Engineer: Which surface of the target does this minibinder cover?

Analyst: A mostly helical, largely nonpolar face toward the C-terminal end of a helix-turn-helix domain-containing protein from Rhodococcus. The 92-residue binder meets it with its second and third helices and a loop. All structures and binding effects here are inferred by computation, not observed.

Engineer: The target sequence is: MSTSNQTELNPVNVALGKSAQSAIALTSIPFDEICAAVNLSTEAMHRRLSGRIPFLCVEVVQLANFLNMPVSDLLADSFDAAVTS

The starting binder is: MSEEEISKEELKIIKIILKKLRSRVRKLKSVVNKNAFTFMDDVYRLIIALLYMYENSDDPEVREEIFRSIVDLIEFYAELIEKLEKEAEEKQ

The two are predicted to dock like this:
């Protein structure tokens, strides 16, 4: 939907960030390696995990594949957020 | 057969299925939440991009990963359509 020019935490982006953070937390892979796998600095990754900046579609796929999980598992809660927003 | 290539026939079938699923989403445009419709468009575009990457990749390992993602997302897309159709029937 539309963005505001203030604190625009899109609930879809927040839900995806939370799902990504949960998936990362279940692994023992060093955070730096996960960030490298999607070609992001740790700061850029944190902005995506918080929902301040959306993941690019390719980044979602790269993350899911690196973590050996279905892409759809990362996206499910963002769909729920989209429906309720 | 098993490792390098899904057949061209299988790709044609996948594209037909995707086109039919897209048609169902378009019928929902006036009755579903705008953000949900946008999310469905984003998933559709991701699947289209992955199909393009699959057809233009030479690395068998990369092709296998892309294909697995395509199948997963098409199943996800179909499940979401069913949810939206059920919700549209119950709401407006």

Each candidate mutates the parent, meaning the best binder so far. Is there any binding benefit from L73I+L80F?

Analyst: None. It's a large predicted liability. In the parent's third helix, Leu73 rests against target Val71 and Leu80 against target Phe79. The candidate has no reliable bound arrangement. Both replacements are hydrophobic, so shape may be the problem, but neither can be singled out.

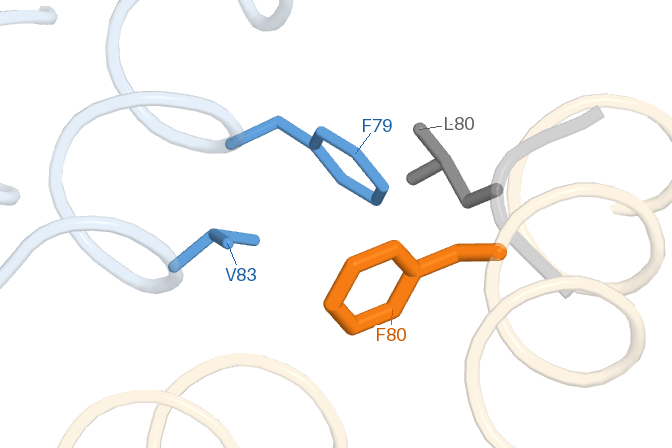
L80F beside target Phe79 and Val83, with the old side chain gray, the new one orange and target residues blue. Throughout, dashed lines are the polar contacts of just the one model drawn; a bond that most other predictions lack is treated as absent in the text.

Engineer: Does N33Q+L46V strengthen or weaken the complex?

Analyst: It's predicted to weaken it. Binder Asn33, in the loop, hydrogen-bonds to the backbone of target Val83 and Ser85, whereas glutamine only grazes that stretch. In the second helix, Leu46 touches target Cys57 and Val61, while the shorter valine reaches only Cys57. Either loss could matter.

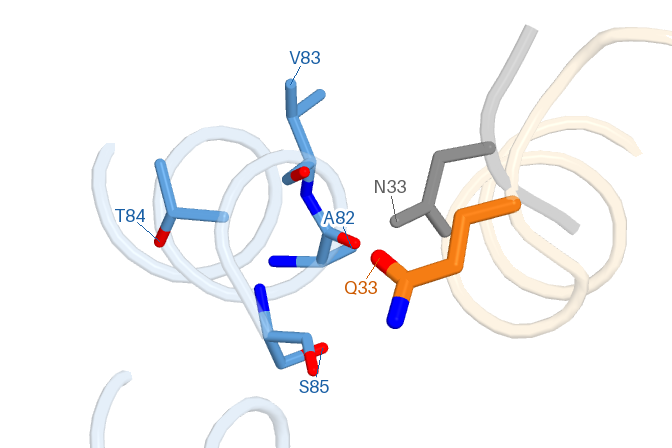
N33Q near target Ala82, Val83, Thr84 and Ser85.

Engineer: Characterise the binding outcome of F39E+D72Y.

Analyst: Severely impaired binding, as modelled. Binder Phe39, in the second helix, lies against target Ser78 and Phe79. Binder Asp72, in the third, hydrogen-bonds to the backbone of target Val71 and Ser72 and to that serine's side chain. With an aromatic contact and a polar anchor replaced together, the binder finds no dependable placement.

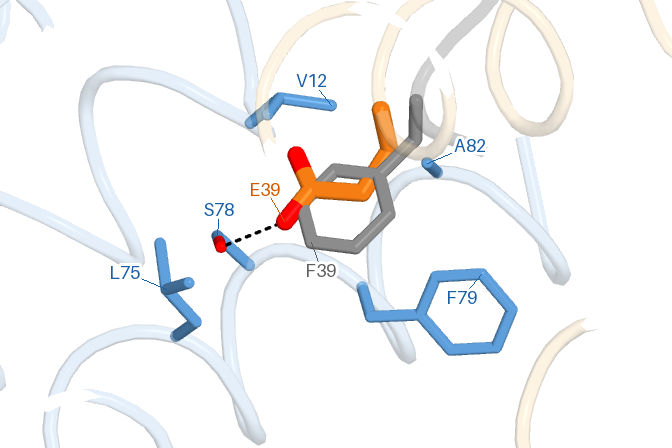
F39E with target Val12, Leu75, Ser78, Phe79 and Ala82.

Engineer: Any binding benefit from M40E?

Analyst: None, and the predicted cost is large. Met40, in the binder's second helix, packs against target Phe79, while glutamate holds no lasting contact. A carboxylate is probably a poor neighbour for that ring. New contacts from binder Phe39 to target Val12 and binder Lys83 to target Phe79 don't compensate.

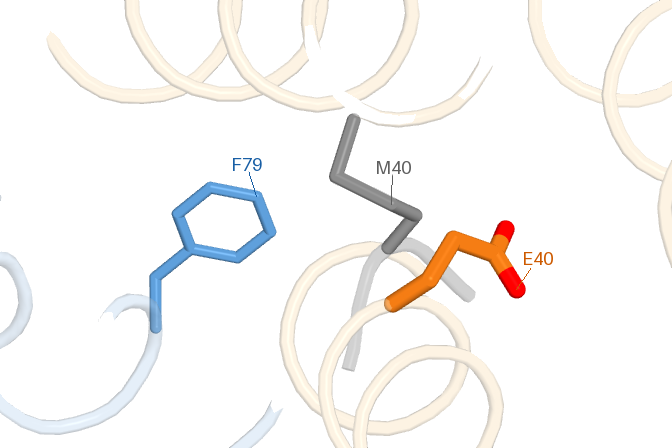
M40E beside target Phe79.

Engineer: Does V31L strengthen or weaken the complex?

Analyst: It does neither appreciably, by prediction, so the parent stays. Neither valine nor leucine at this loop position keeps in touch with the target, which likely explains the indifference.

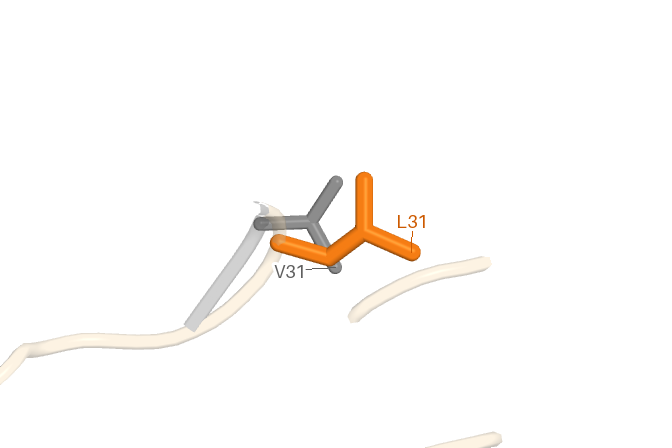
V31L, with no target residue close enough to draw.

Engineer: How would you characterise binding with N35K?

Analyst: Impaired, in the prediction. Asn35, in the binder's second helix, touches target Ala82 and hydrogen-bonds to Ser85. Lysine touches both without the hydrogen bond, and binder Phe39 picks up target Val12. The lost bond need not be the cause, since a long, charged side chain may simply suit this spot poorly.

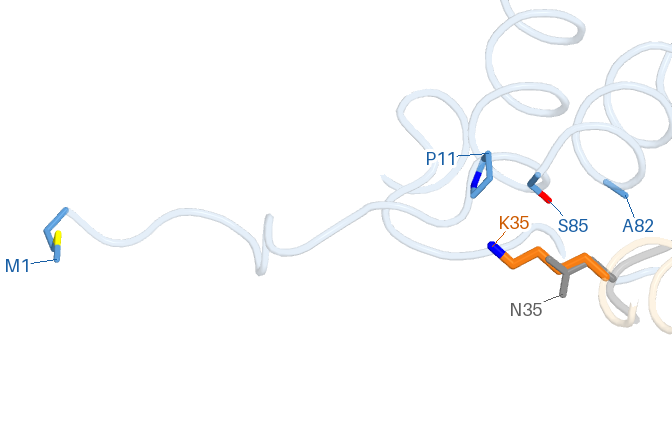
N35K among target Met1, Pro11, Ala82 and Ser85.

Engineer: Does F39S bring any binding benefit?

Analyst: No, it's a major computed liability. Serine removes the ring that covers target Ser78 and Phe79, and no trustworthy complex emerges. Because this mutation comes alone, it suggests that the interface depends on the broad nonpolar surface of binder Phe39.

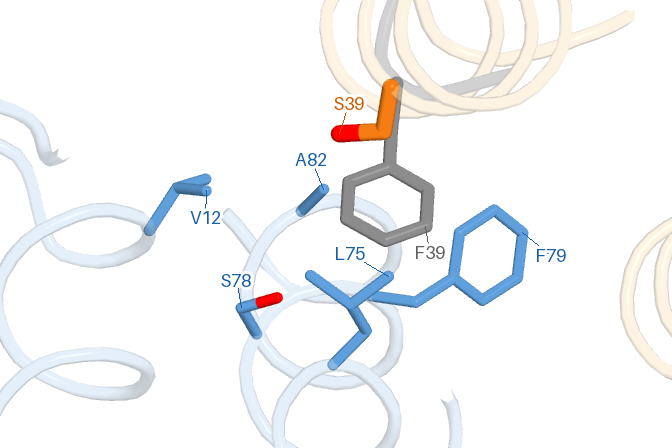
F39S with target Val12, Leu75, Ser78, Phe79 and Ala82.

Engineer: Is the complex stronger or weaker with N33Y+N35I?

Analyst: Much weaker, as predicted. The parent's asparagines hydrogen-bond to the target's end, at Val83 and Ser85. With tyrosine and isoleucine, the binder's position becomes uncertain. Added bulk may crowd this corner, though the two effects can't be separated.

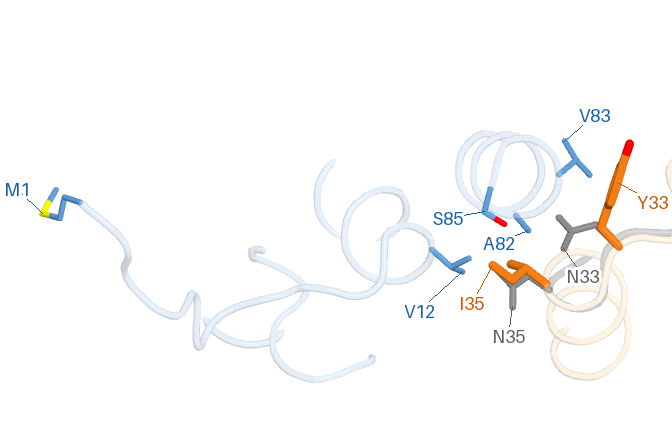
N33Y+N35I near target Met1, Val12, Ala82, Val83 and Ser85.

Engineer: Characterise the binding outcome of L80V.

Analyst: Sharply impaired predicted binding. Valine still touches target Phe79, as leucine does, so the contacts alone don't explain it. Perhaps the shorter, beta-branched side chain fills the space less well or suits the helix less.

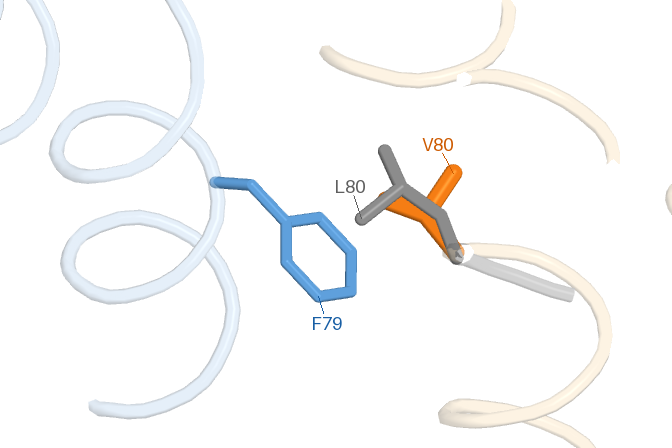
L80V beside target Phe79.

Engineer: Any binding benefit from N33V+E87T?

Analyst: No benefit and no harm are predicted, and the parent stays. Valine gives up the loop's hydrogen bonds to the target backbone and only brushes Ala82 and Val83. In the binder's third helix, Glu87 skims target Val83, while threonine makes no lasting contact. Those hydrogen bonds seem dispensable, unless the mutations offset each other.

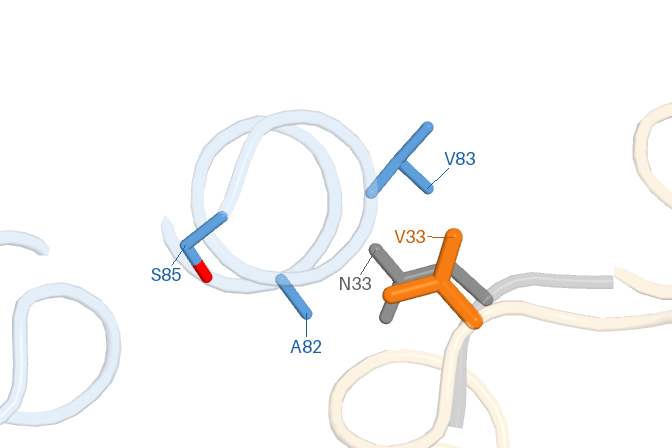
N33V near target Ala82, Val83 and Ser85.

Engineer: Does D72W strengthen or weaken the complex?

Analyst: It's expected to weaken it greatly, leaving no credible bound arrangement. The binder's small carboxylate can accept hydrogen bonds from target Val71 and Ser72. Tryptophan cannot reproduce that chemistry and is probably too large as well.

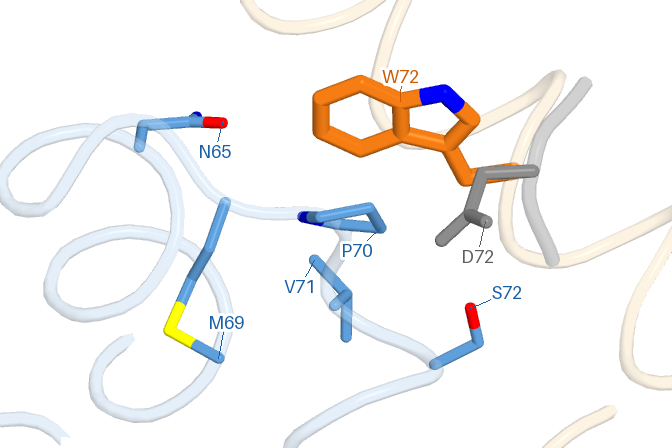
D72W with target Asn65, Met69, Pro70, Val71 and Ser72.

Engineer: What is the binding outcome of L84F+E87L?

Analyst: Heavily impaired binding, as computed. Binder Leu84, in the third helix, sits on target Phe79, but phenylalanine meets Ala82 and Val83 instead. Binder Leu87, like the glutamate, hardly reaches target Val83. Binder Asn33 also loses its hydrogen bond to the Val83 backbone, while binder Phe39 gains target Val12. The pair appears to shift this end of the interface.

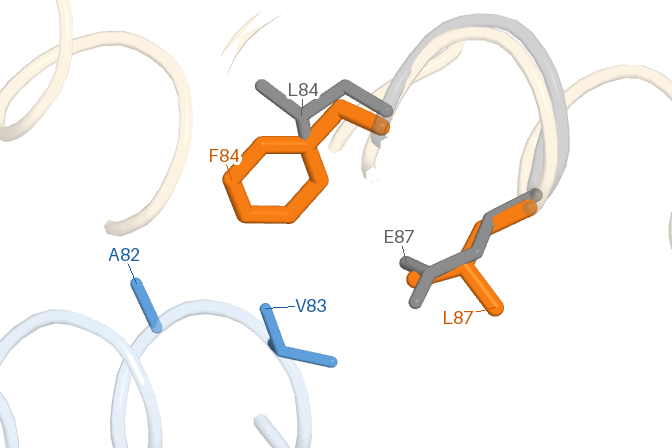
L84F+E87L near target Ala82 and Val83, with the old binder laid onto the new pose.

Engineer: Any binding benefit from N35A+E87M?

Analyst: Yes, a predicted benefit, and this candidate becomes the parent. Binder Ala35 keeps the contact with target Ala82 but gives up the hydrogen bond to Ser85. Binder Met87 packs against target Val83, which glutamate only skims. A flexible hydrophobic side chain plausibly suits that valine, and alanine favors a helix, but the credit belongs to the pair.

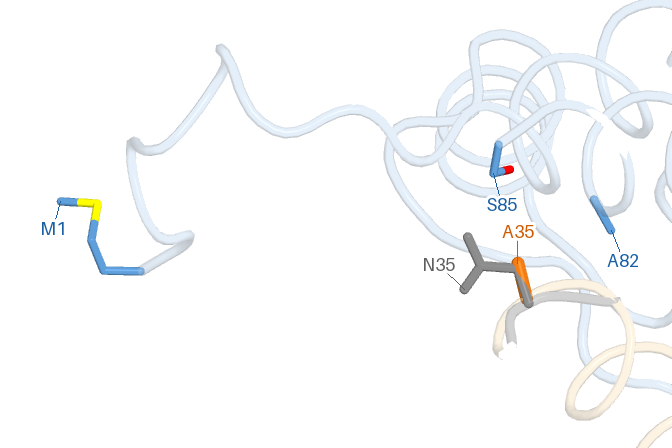
N35A near target Met1, Ala82 and Ser85.

Engineer: Does N33P+E65T strengthen or weaken the complex?

Analyst: Neither, in the prediction, so it isn't kept. In this parent, Asn33 hydrogen-bonds to the backbone of target Ala82, Val83 and Ser85. Proline rests on Val83 instead, perhaps a fair exchange. At binder position 65, in the third helix, glutamate and threonine both lie against the target's Asn65.

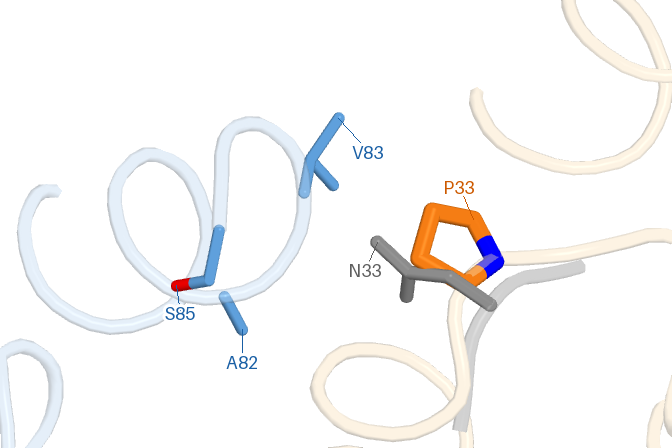
N33P near target Ala82, Val83 and Ser85.

Engineer: Characterise the binding outcome of D72A.

Analyst: Greatly impaired binding is predicted. Alanine loses the hydrogen bonds to target Val71 and Ser72 and holds no contact in their place. Since a small replacement fares badly too, excess bulk can't be the whole explanation at this position. The bonds themselves probably matter.

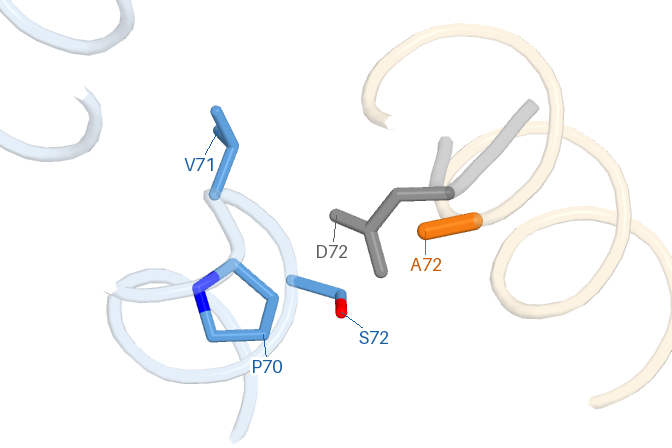
D72A beside target Pro70, Val71 and Ser72.

Engineer: Is there any binding benefit from D72Q?

Analyst: None. It's a serious liability as modelled. Glutamine leans on target Pro70 but doesn't recover aspartate's hydrogen bonds. Polarity alone seems insufficient, and the site likely needs aspartate's shorter reach, its charge, or both.

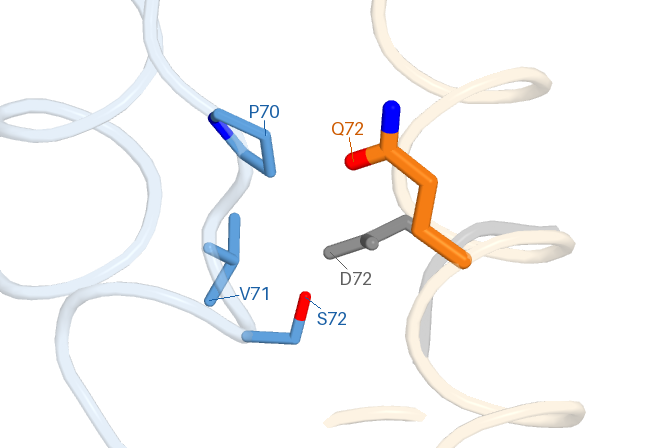
D72Q beside target Pro70, Val71 and Ser72.

Engineer: Does S69N strengthen or weaken the complex?

Analyst: It's predicted to strengthen it, and the mutation joins the parent. Binder Ser69, in the third helix, hydrogen-bonds to target Asn65, and so does asparagine. The unchanged partner leaves the gain unexplained, though the longer amide may reach it with better geometry.

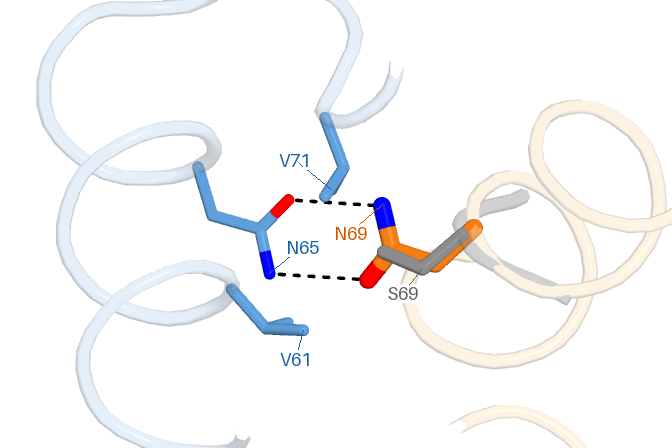
S69N among target Val61, Asn65 and Val71.

Engineer: How would you characterise binding with M40E+E55D?

Analyst: Badly impaired, by prediction. Binder Glu40 again loses methionine's contact with target Phe79, although binder Lys83 gains one with that ring. Binder Asn33 loses its bond to the target's Ala82 backbone, and binder Phe39 loses target Leu75. Position 55, in the binder's second helix, has no stable contact either way. M40E is the likely cause, given its effect alone.

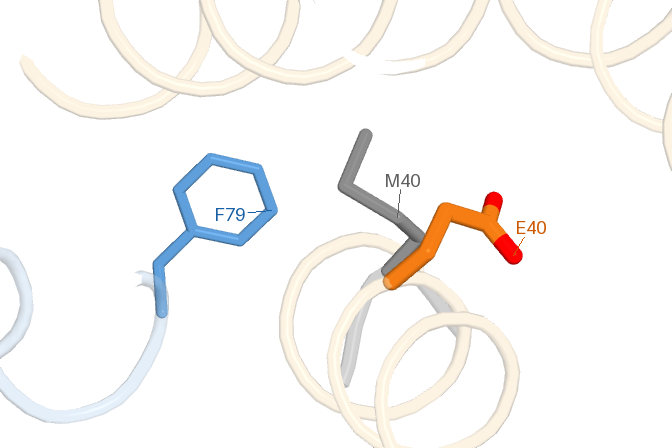
M40E next to target Phe79.

Engineer: Which design comes out best overall?

Analyst: The one carrying N35A+S69N+E87M. Its predicted binding is far better than the starting binder's, and its interface is modelled with confidence.

Its sequence is: MSEEEISKEELKIIKIILKKLRSRVRKLKSVVNKAAFTFMDDVYRLIIALLYMYENSDDPEVREEIFRNIVDLIEFYAELIEKLEKMAEEKQ

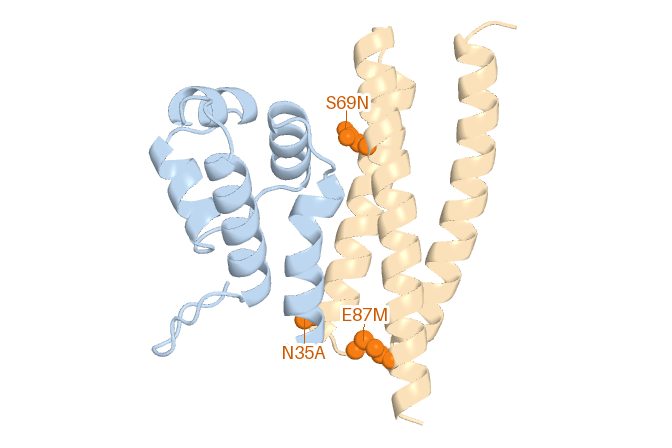
The whole final complex, with the target pale blue, the binder pale orange and side chains that differ from the start as orange spheres.

Engineer: So what does this target want from a binder?

Analyst: The predictions favor a closely fitted hydrophobic cluster around target Phe79, made of binder Phe39, Met40, Leu80 and Leu84. They also favor aspartate at binder position 72, hydrogen-bonded to target Val71 and Ser72. Binder Leu46, Leu50, Leu73 and Phe76 extend the nonpolar contact, though no candidate tests them individually.

Around that core, the predictions favor asparagine at binder position 69, facing target Asn65, and a small Ala35 paired with a hydrophobic Met87 against target Ala82 and Val83. The binder's loop is more forgiving, accepting leucine at 31 and, in the combinations tried, valine or proline at 33.

They argue against glutamate at binder position 40, lysine at 35, removing the ring at 39, and exchanging Asp72 for something smaller, bulkier or merely polar. Near target Phe79, even swapping leucine for valine carries a large predicted cost, so a side chain there appears to need a matching shape as well as nonpolar chemistry.